Side-chain swaps in an antibody Fv against a bacterial DUF2190 family protein

Target, a DUF2190 family protein: MASGPAKFVQEGGSIDYTPGADVLVGAVVVQADLIGITQAPIKAGQLGSIAVTGVFDFNKAVGAGSAIPAGTLTYWDAAAQNATKNAAAGANKLIGKAVKATVDADTIVRVRLQQ

Starting Fv, with heavy (H:) and light (L:) chains each numbered sequentially: VH: EVQLVQSGAEVKKPGASVKVSCKASGYTFIDYEIYWVRQAPGQGLEWIGEIFTFDGSTNFNEKFKSRATLTVDTSTSTAYLELSSLRSEDTAVYYCARLVREFYWGQGTLVTVSS VL: DIQMTQSPSSLSASVGDRVTITCKASQNIDKYLAWFQQKPGKAPKGLIRSADTLLSGVPSRFSGSGSGTDFTLTISSLQPEDFATYYCQQTRSTTHTFGQGTKVEIK

The two are predicted to dock like this:
Amino acid sequence: MASGPAKFVQEGGSIDYTPGADVLVGAVVVQADLIGITQAPIKAGQLGSIAVTGVFDFNKAVGAGSAIPAGTLTYWDAAAQNATKNAAAGANKLIGKAVKATVDADTIVRVRLQQ
Amino acid sequence: EVQLVQSGAEVKKPGASVKVSCKASGYTFIDYEIYWVRQAPGQGLEWIGEIFTFDGSTNFNEKFKSRATLTVDTSTSTAYLELSSLRSEDTAVYYCARLVREFYWGQGTLVTVSS
Amino acid sequence: DIQMTQSPSSLSASVGDRVTITCKASQNIDKYLAWFQQKPGKAPKGLIRSADTLLSGVPSRFSGSGSGTDFTLTISSLQPEDFATYYCQQTRSTTHTFGQGTKVEIK
Repeated sequence: MASGPAKFVQEGGSIDYTPGADVLVGAVVVQADLIGITQAPIKAGQLGSIAVTGVFDFNKAVGAGSAIPAGTLTYWDAAAQNATKNAAAGANKLIGKAVKATVDADTIVRVRLQQ
Repeated sequence: EVQLVQSGAEVKKPGASVKVSCKASGYTFIDYEIYWVRQAPGQGLEWIGEIFTFDGSTNFNEKFKSRATLTVDTSTSTAYLELSSLRSEDTAVYYCARLVREFYWGQGTLVTVSS
Repeated sequence: DIQMTQSPSSLSASVGDRVTITCKASQNIDKYLAWFQQKPGKAPKGLIRSADTLLSGVPSRFSGSGSGTDFTLTISSLQPEDFATYYCQQTRSTTHTFGQGTKVEIK
């Protein structure tokens, strides 16, 4: 039987990533609409990986109206380096859904990656 | 197949209130915020505010904050804008929009405020 | 509030011309800018999100560029259906704001 136009490569929990500058562990990497998380430091030009599945704690915006309810879509504000419920008309890229409710004062939100 | 369908045109007297509805279909209503924008005759677009449909929280243009109320009814997938203490300068076409991933606009609702 | 100033206010161009519209923010908005097209009597239509990302179904002759305070919408070869008013919108702050609009007329 001939195979179709697609072939299995890997499970896909992490994917290859070669940064243009040094990145630390826990960096949020945005590739168009894809979000990935470094789990080790990667030197500029070196092949590393980013996690594209899993549950991660993200820094969260604080203040009035910033609470992120459980089950809601949560976005990455790359300029502020914070997770937020505000999509900002698509300027903030989707991380996934919050798995636990937060209050305005929380500085961390737990999000399951979902693209 | 995403659609935002707004209620029909309104004629109001100064001092009255108006409530415009925006019924969403073709997507999971509570996943995405709804924006409200108006346009006076011959004028540009003016952002009124947004409502986060999951929890009902809002952000407003300060100009409207004292007179505008945004609400949602998740059982009918409908967002509402209520504007009180109407003045002649509130005569405009009022739009709802979902501006996340792809951008969708309602057809607009003309509100005319005249004596 | 962040002020958005578009220039020019209006322009006339011929079919096939390269048209450039600018949008200037009163403070840094990074790439938190969207572009919209509106034809008379119609709701606005999204063209570009995040300053430079073309929305689905938008012809490739439209492009956006810029970051910080200065942004540009370009139509590489103007078509008759591009007669419209164009608006920019910043979404950096929680109070979103639109530019005043640029009317494009085709000769």

All structures and binding outcomes here came from computation, and none was measured.

The first variant, H:S57D, left predicted binding about the same. H:Ser57, in CDR-H2, had hydrogen-bonded to target Lys85, and the aspartate formed a salt bridge instead. H:Asp55 already paired with that lysine, so a second acid may have had little to add. The starting design remained the baseline.

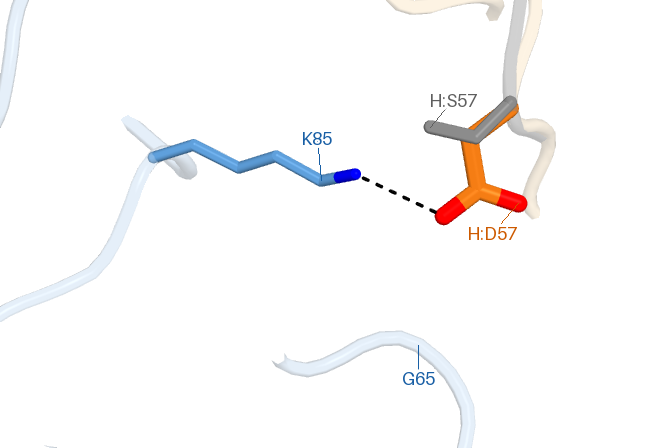
H:S57D near target Gly65 and Lys85, with the old side chain gray, the new one orange and target residues blue. These views use one predicted model apiece and draw its polar contacts as dashes; some don't hold up in repeat predictions, and the text doesn't count them.

L:R92D was predicted to impair binding severely. L:Arg92, in CDR-L3, had formed a salt bridge with target Asp77, and the variant could not be placed reliably on the target. Reversing the charge presumably turned attraction into repulsion.

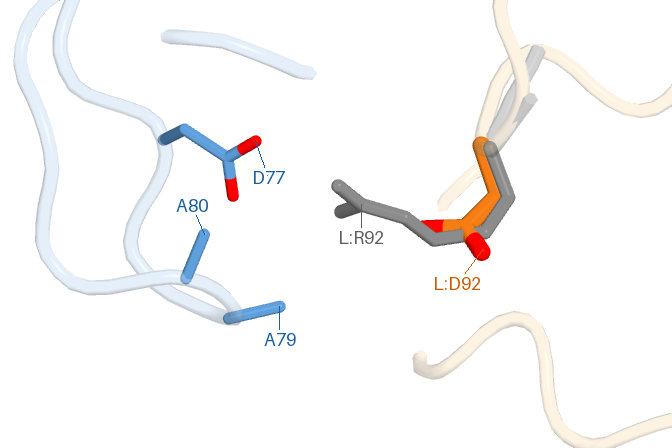
L:R92D laid onto the baseline pose, with target Asp77, Ala79 and Ala80.

L:Y32I gave a far poorer predicted binder. In CDR-L1, L:Tyr32 had hydrogen-bonded to target Asp77 and Asn92 while resting against Ala88, Ala91 and Asn92. Isoleucine lacks both the hydroxyl and the flat ring, which probably explains why no convincing complex emerged.

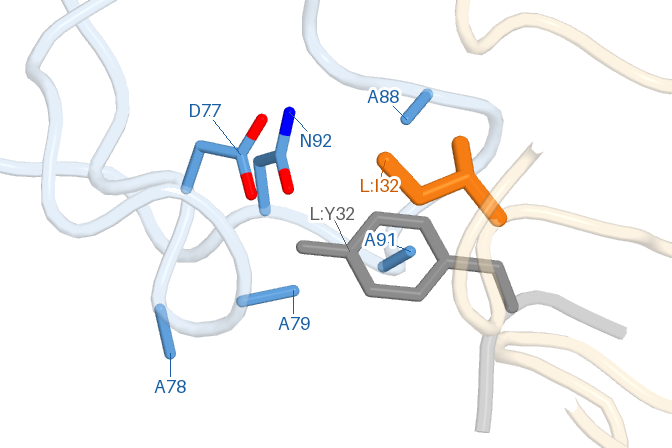
L:Y32I with target Asp77, Ala78, Ala79, Ala88, Ala91 and Asn92.

The predicted effect of L:R92K was strongly negative. Lysine kept the charge that had paired with target Asp77, yet the binding mode became uncertain. With aspartate also disfavored, the position seemed to need arginine's reach or its broad guanidinium group, beyond positive charge alone.

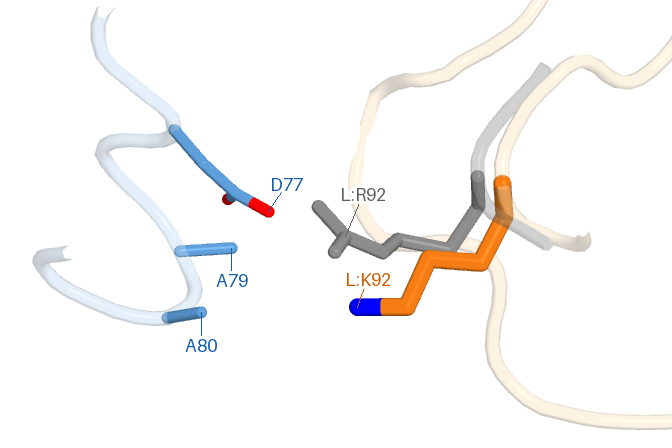
L:R92K with target Asp77, Ala79 and Ala80.

With H:Y35N, the Fv was predicted to bind much worse. H:Tyr35, in CDR-H1, had hydrogen-bonded to the backbone of target Ala89. Asparagine is polar but likely too short to span that distance, and the model found no dependable arrangement.

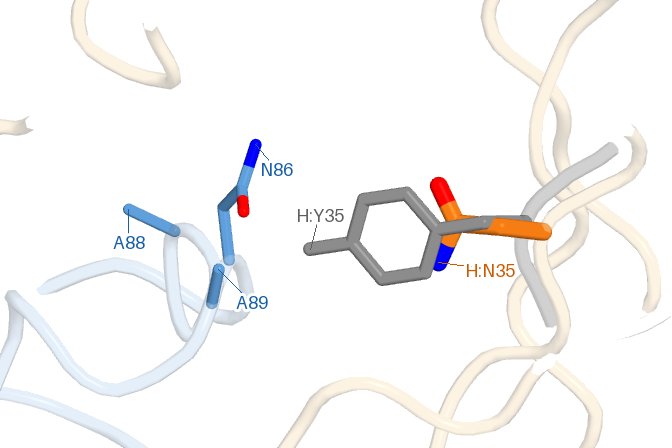
H:Y35N with target Asn86, Ala88 and Ala89.

Combining H:Y35G with L:S50K was predicted to impair binding greatly. H:Tyr35 and L:Ser50, the latter in CDR-L2, had hydrogen-bonded to the target backbone at Ala89 and Gly90, respectively. Glycine removed one side chain, while lysine put a long cation near target Lys93. The complex was poorly defined, and either swap could have been responsible.

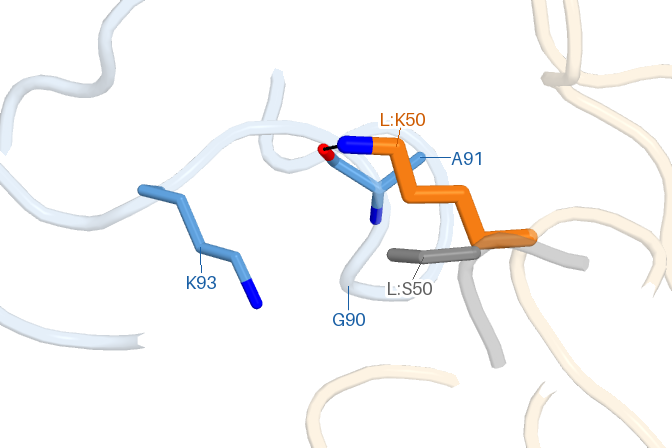
L:S50K with target Gly90, Ala91 and Lys93.

H:Y35D together with H:E50D also made a much poorer predicted binder, with no trustworthy pose. H:Glu50, in CDR-H2, had hydrogen-bonded to target Asn86, close to the bond between H:Tyr35 and target Ala89. Both replacements were shorter and may have fallen short of their partners, though their effects could not be separated.

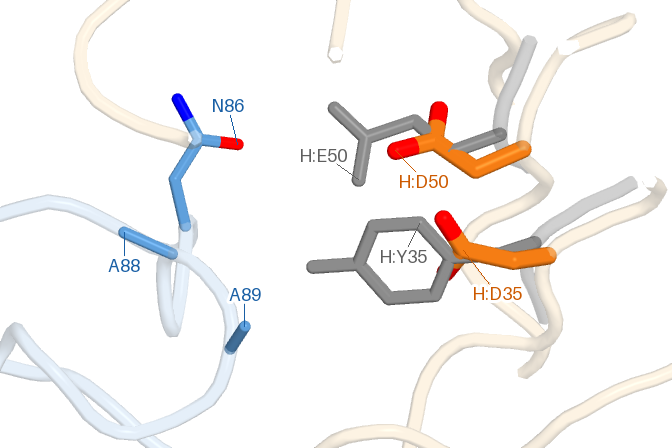
H:Y35D and H:E50D with target Asn86, Ala88 and Ala89.

For H:D31S, the predicted effect was negative. Serine lay against target Leu73 just as the CDR-H1 aspartate had, and L:Asp30 gained contact with target Ala79. These contacts did not explain the decline.

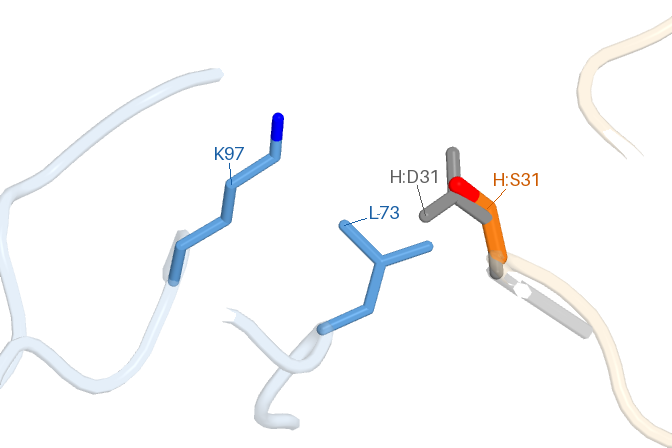
H:D31S with target Leu73 and Lys97.

L:S50L was predicted to bind far worse. Leucine could not reproduce the serine's hydrogen bond to the backbone of target Gly90, and the Fv had no well-defined position. This spot, where lysine had also been tried, may accommodate only a small polar residue.

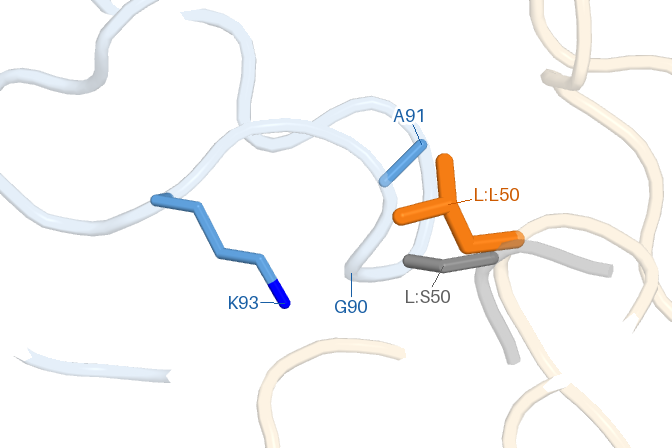
L:S50L with target Gly90, Ala91 and Lys93.

The pair H:F54L and L:Y32G had a large negative predicted effect, leaving the pose unresolved. H:Phe54, in CDR-H2, had leaned on target Thr72, and leucine offered less surface. Glycine removed the ring and hydroxyl that had engaged target Asp77 and Asn92. The earlier isoleucine result made the lost tyrosine a plausible cause, without clearing H:F54L.

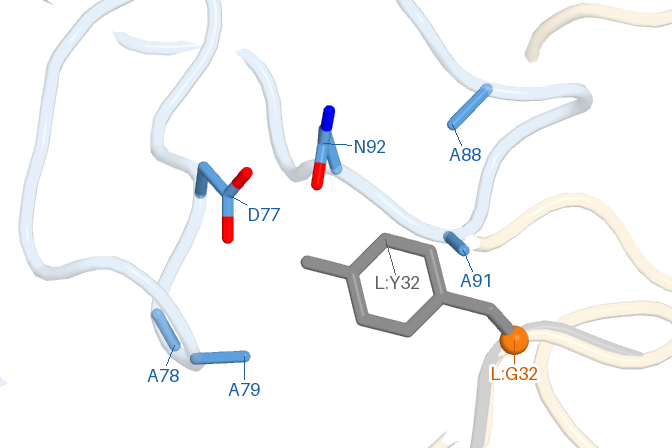
L:Y32G laid onto the baseline pose, with target Asp77, Ala78, Ala79, Ala88, Ala91 and Asn92.

H:D31V with L:R49Q was predicted to impair binding sharply. H:Asp31 had touched target Leu73. The framework residue L:Arg49 had formed a salt bridge with target Asp33 and a hydrogen bond to the Gly90 backbone, despite sitting near the positive Lys93. Neutral glutamine could not keep the salt bridge, but neither swap was isolated, and no credible complex was available to inspect.

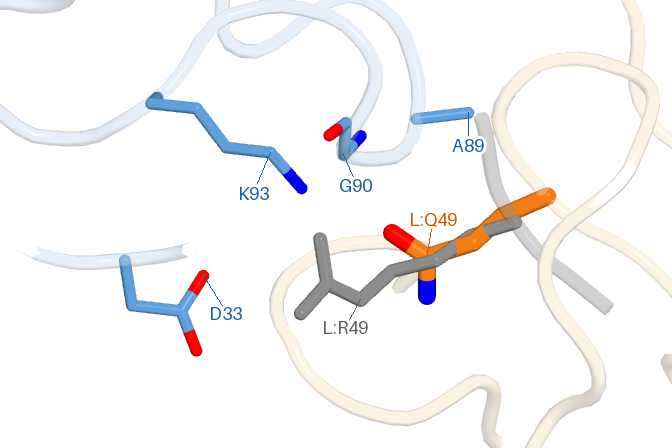
L:R49Q with target Asp33, Ala89, Gly90 and Lys93.

H:L99F with L:D30Y gave a better predicted binder. In CDR-H3, phenylalanine retained the leucine's contact with target Ala89. In CDR-L1, tyrosine settled against target Ala79, which the aspartate had only grazed. H:Asp55 meanwhile lost contact with target Pro69. Broad rings may cover these small alanines more fully, though the gain belonged to the pair. Both swaps entered the baseline.

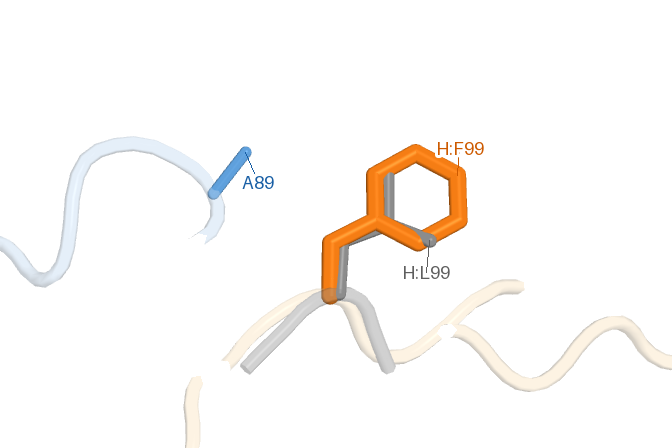
H:L99F with target Ala89.

On that baseline, H:E33Q was predicted to improve binding. The CDR-H1 glutamate had hydrogen-bonded to the backbone of target Ala87. Glutamine kept that bond and also packed against and hydrogen-bonded to target Asn86, while H:Asp55 regained target Pro69. An amide can both donate and accept hydrogen bonds, and probably suited this uncharged patch better than a carboxylate. The swap was carried forward.

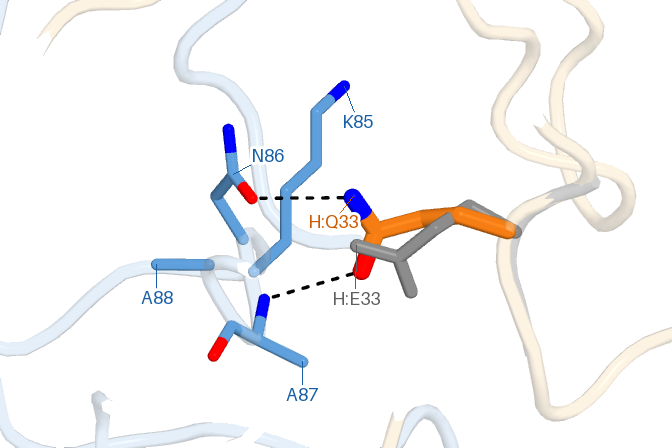
H:E33Q with target Lys85, Asn86, Ala87 and Ala88.

H:F54R had a positive predicted effect. In this baseline, the phenylalanine lay against target Pro69 and Thr72. Arginine preserved both contacts and reached target Gly71, hydrogen-bonding to its backbone. Its long stem apparently stood in for the ring while its tip added a polar anchor. This variant became the baseline.

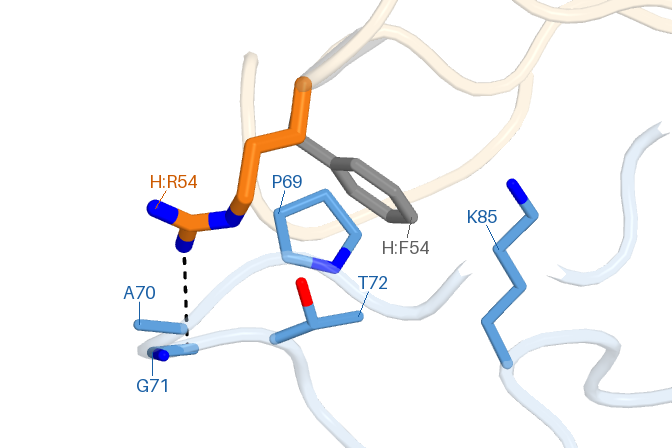
H:F54R with target Pro69, Ala70, Gly71, Thr72 and Lys85.

Adding H:S57R and L:Y32N gave a variant predicted to bind far worse, with no reliable placement. Arginine put a positive charge where serine had hydrogen-bonded to target Lys85. Asparagine probably lacked the tyrosine's reach toward target Asp77 and Asn92. Either could have mattered, although every replacement of L:Tyr32 had accompanied a steep predicted loss.

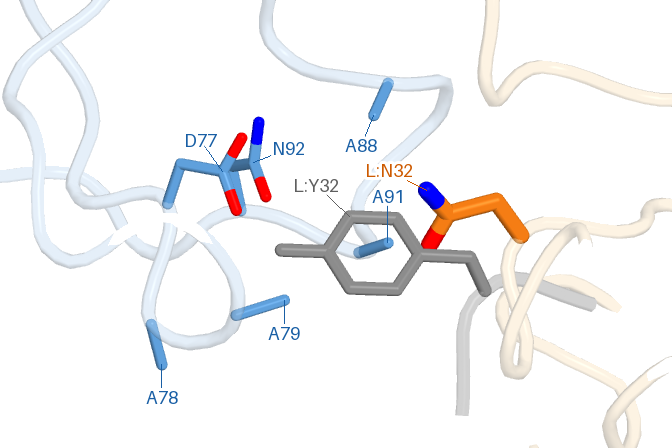
L:Y32N with target Asp77, Ala78, Ala79, Ala88, Ala91 and Asn92.

H:Y32V with L:K31W was a poorer predicted binder. In CDR-H1, valine lost the tyrosine's steady contact with target Leu73. In CDR-L1, where lysine had only brushed target Ala91, tryptophan covered Ala78, Ala79 and Ala91 and hydrogen-bonded to the Ala91 backbone. The loss at Leu73 may have outweighed these additions, but the swaps were not tried separately. Neither was kept.

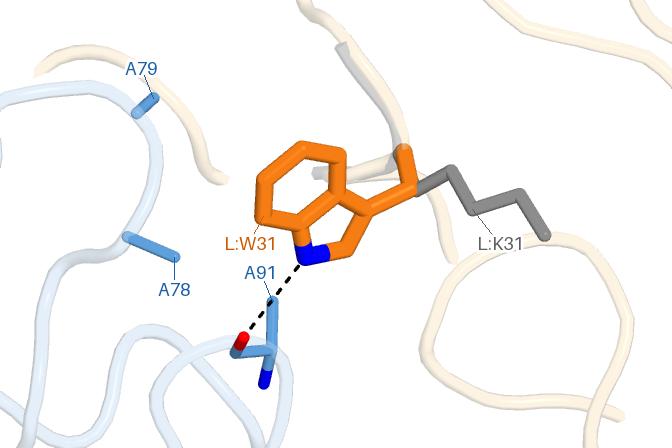
L:K31W with target Ala78, Ala79 and Ala91.

The best design carried H:E33Q, H:F54R, H:L99F and L:D30Y, and was predicted to bind far better than the start, with a confidently modelled interface. It also showed H:Arg101 forming a salt bridge with target Asp33, and H:Val100 touching target Tyr75 and making a backbone hydrogen bond with Gly90. These contacts could not be assigned to any one swap.

Final Fv: VH: EVQLVQSGAEVKKPGASVKVSCKASGYTFIDYQIYWVRQAPGQGLEWIGEIFTRDGSTNFNEKFKSRATLTVDTSTSTAYLELSSLRSEDTAVYYCARFVREFYWGQGTLVTVSS VL: DIQMTQSPSSLSASVGDRVTITCKASQNIYKYLAWFQQKPGKAPKGLIRSADTLLSGVPSRFSGSGSGTDFTLTISSLQPEDFATYYCQQTRSTTHTFGQGTKVEIK

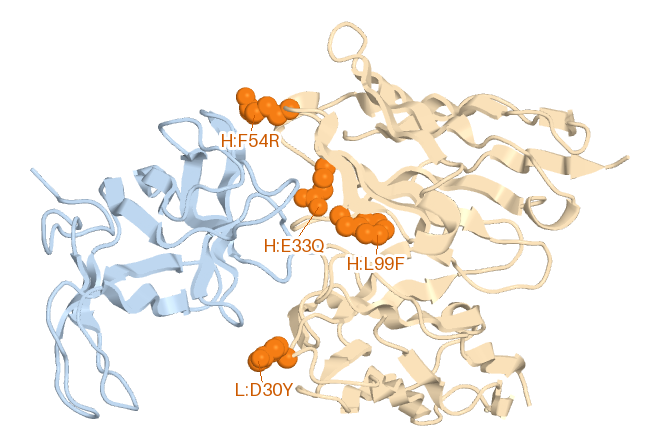
The final complex, with the target pale blue, the binder pale orange and side chains that differ from the start as orange spheres.

Overall, the predictions favored a binder that gripped the target's alanine-rich loop from Lys85 to Asn92, largely through its backbone. That meant a long hydroxyl-bearing ring at H:35 for target Ala89, a small serine at L:50 for Gly90, and glutamine at H:33 for Asn86 and Ala87. Target Asp77 was best served by L:Tyr32 and L:Arg92. Around this core, the predictions favored arginine at H:54 for the target's Gly71 backbone and, as a pair, aromatics at H:99 and L:30 over Ala89 and Ala79.

They argued against shortening H:Tyr35 or L:Tyr32, enlarging L:Ser50, replacing L:Arg92 even with lysine, and trading H:Asp31 for serine. H:Glu50, H:Tyr32 and L:Arg49 also looked worth keeping, though they were changed only in pairs. H:57 tolerated serine or aspartate beside target Lys85, a reminder that a new salt bridge did not by itself improve predicted binding.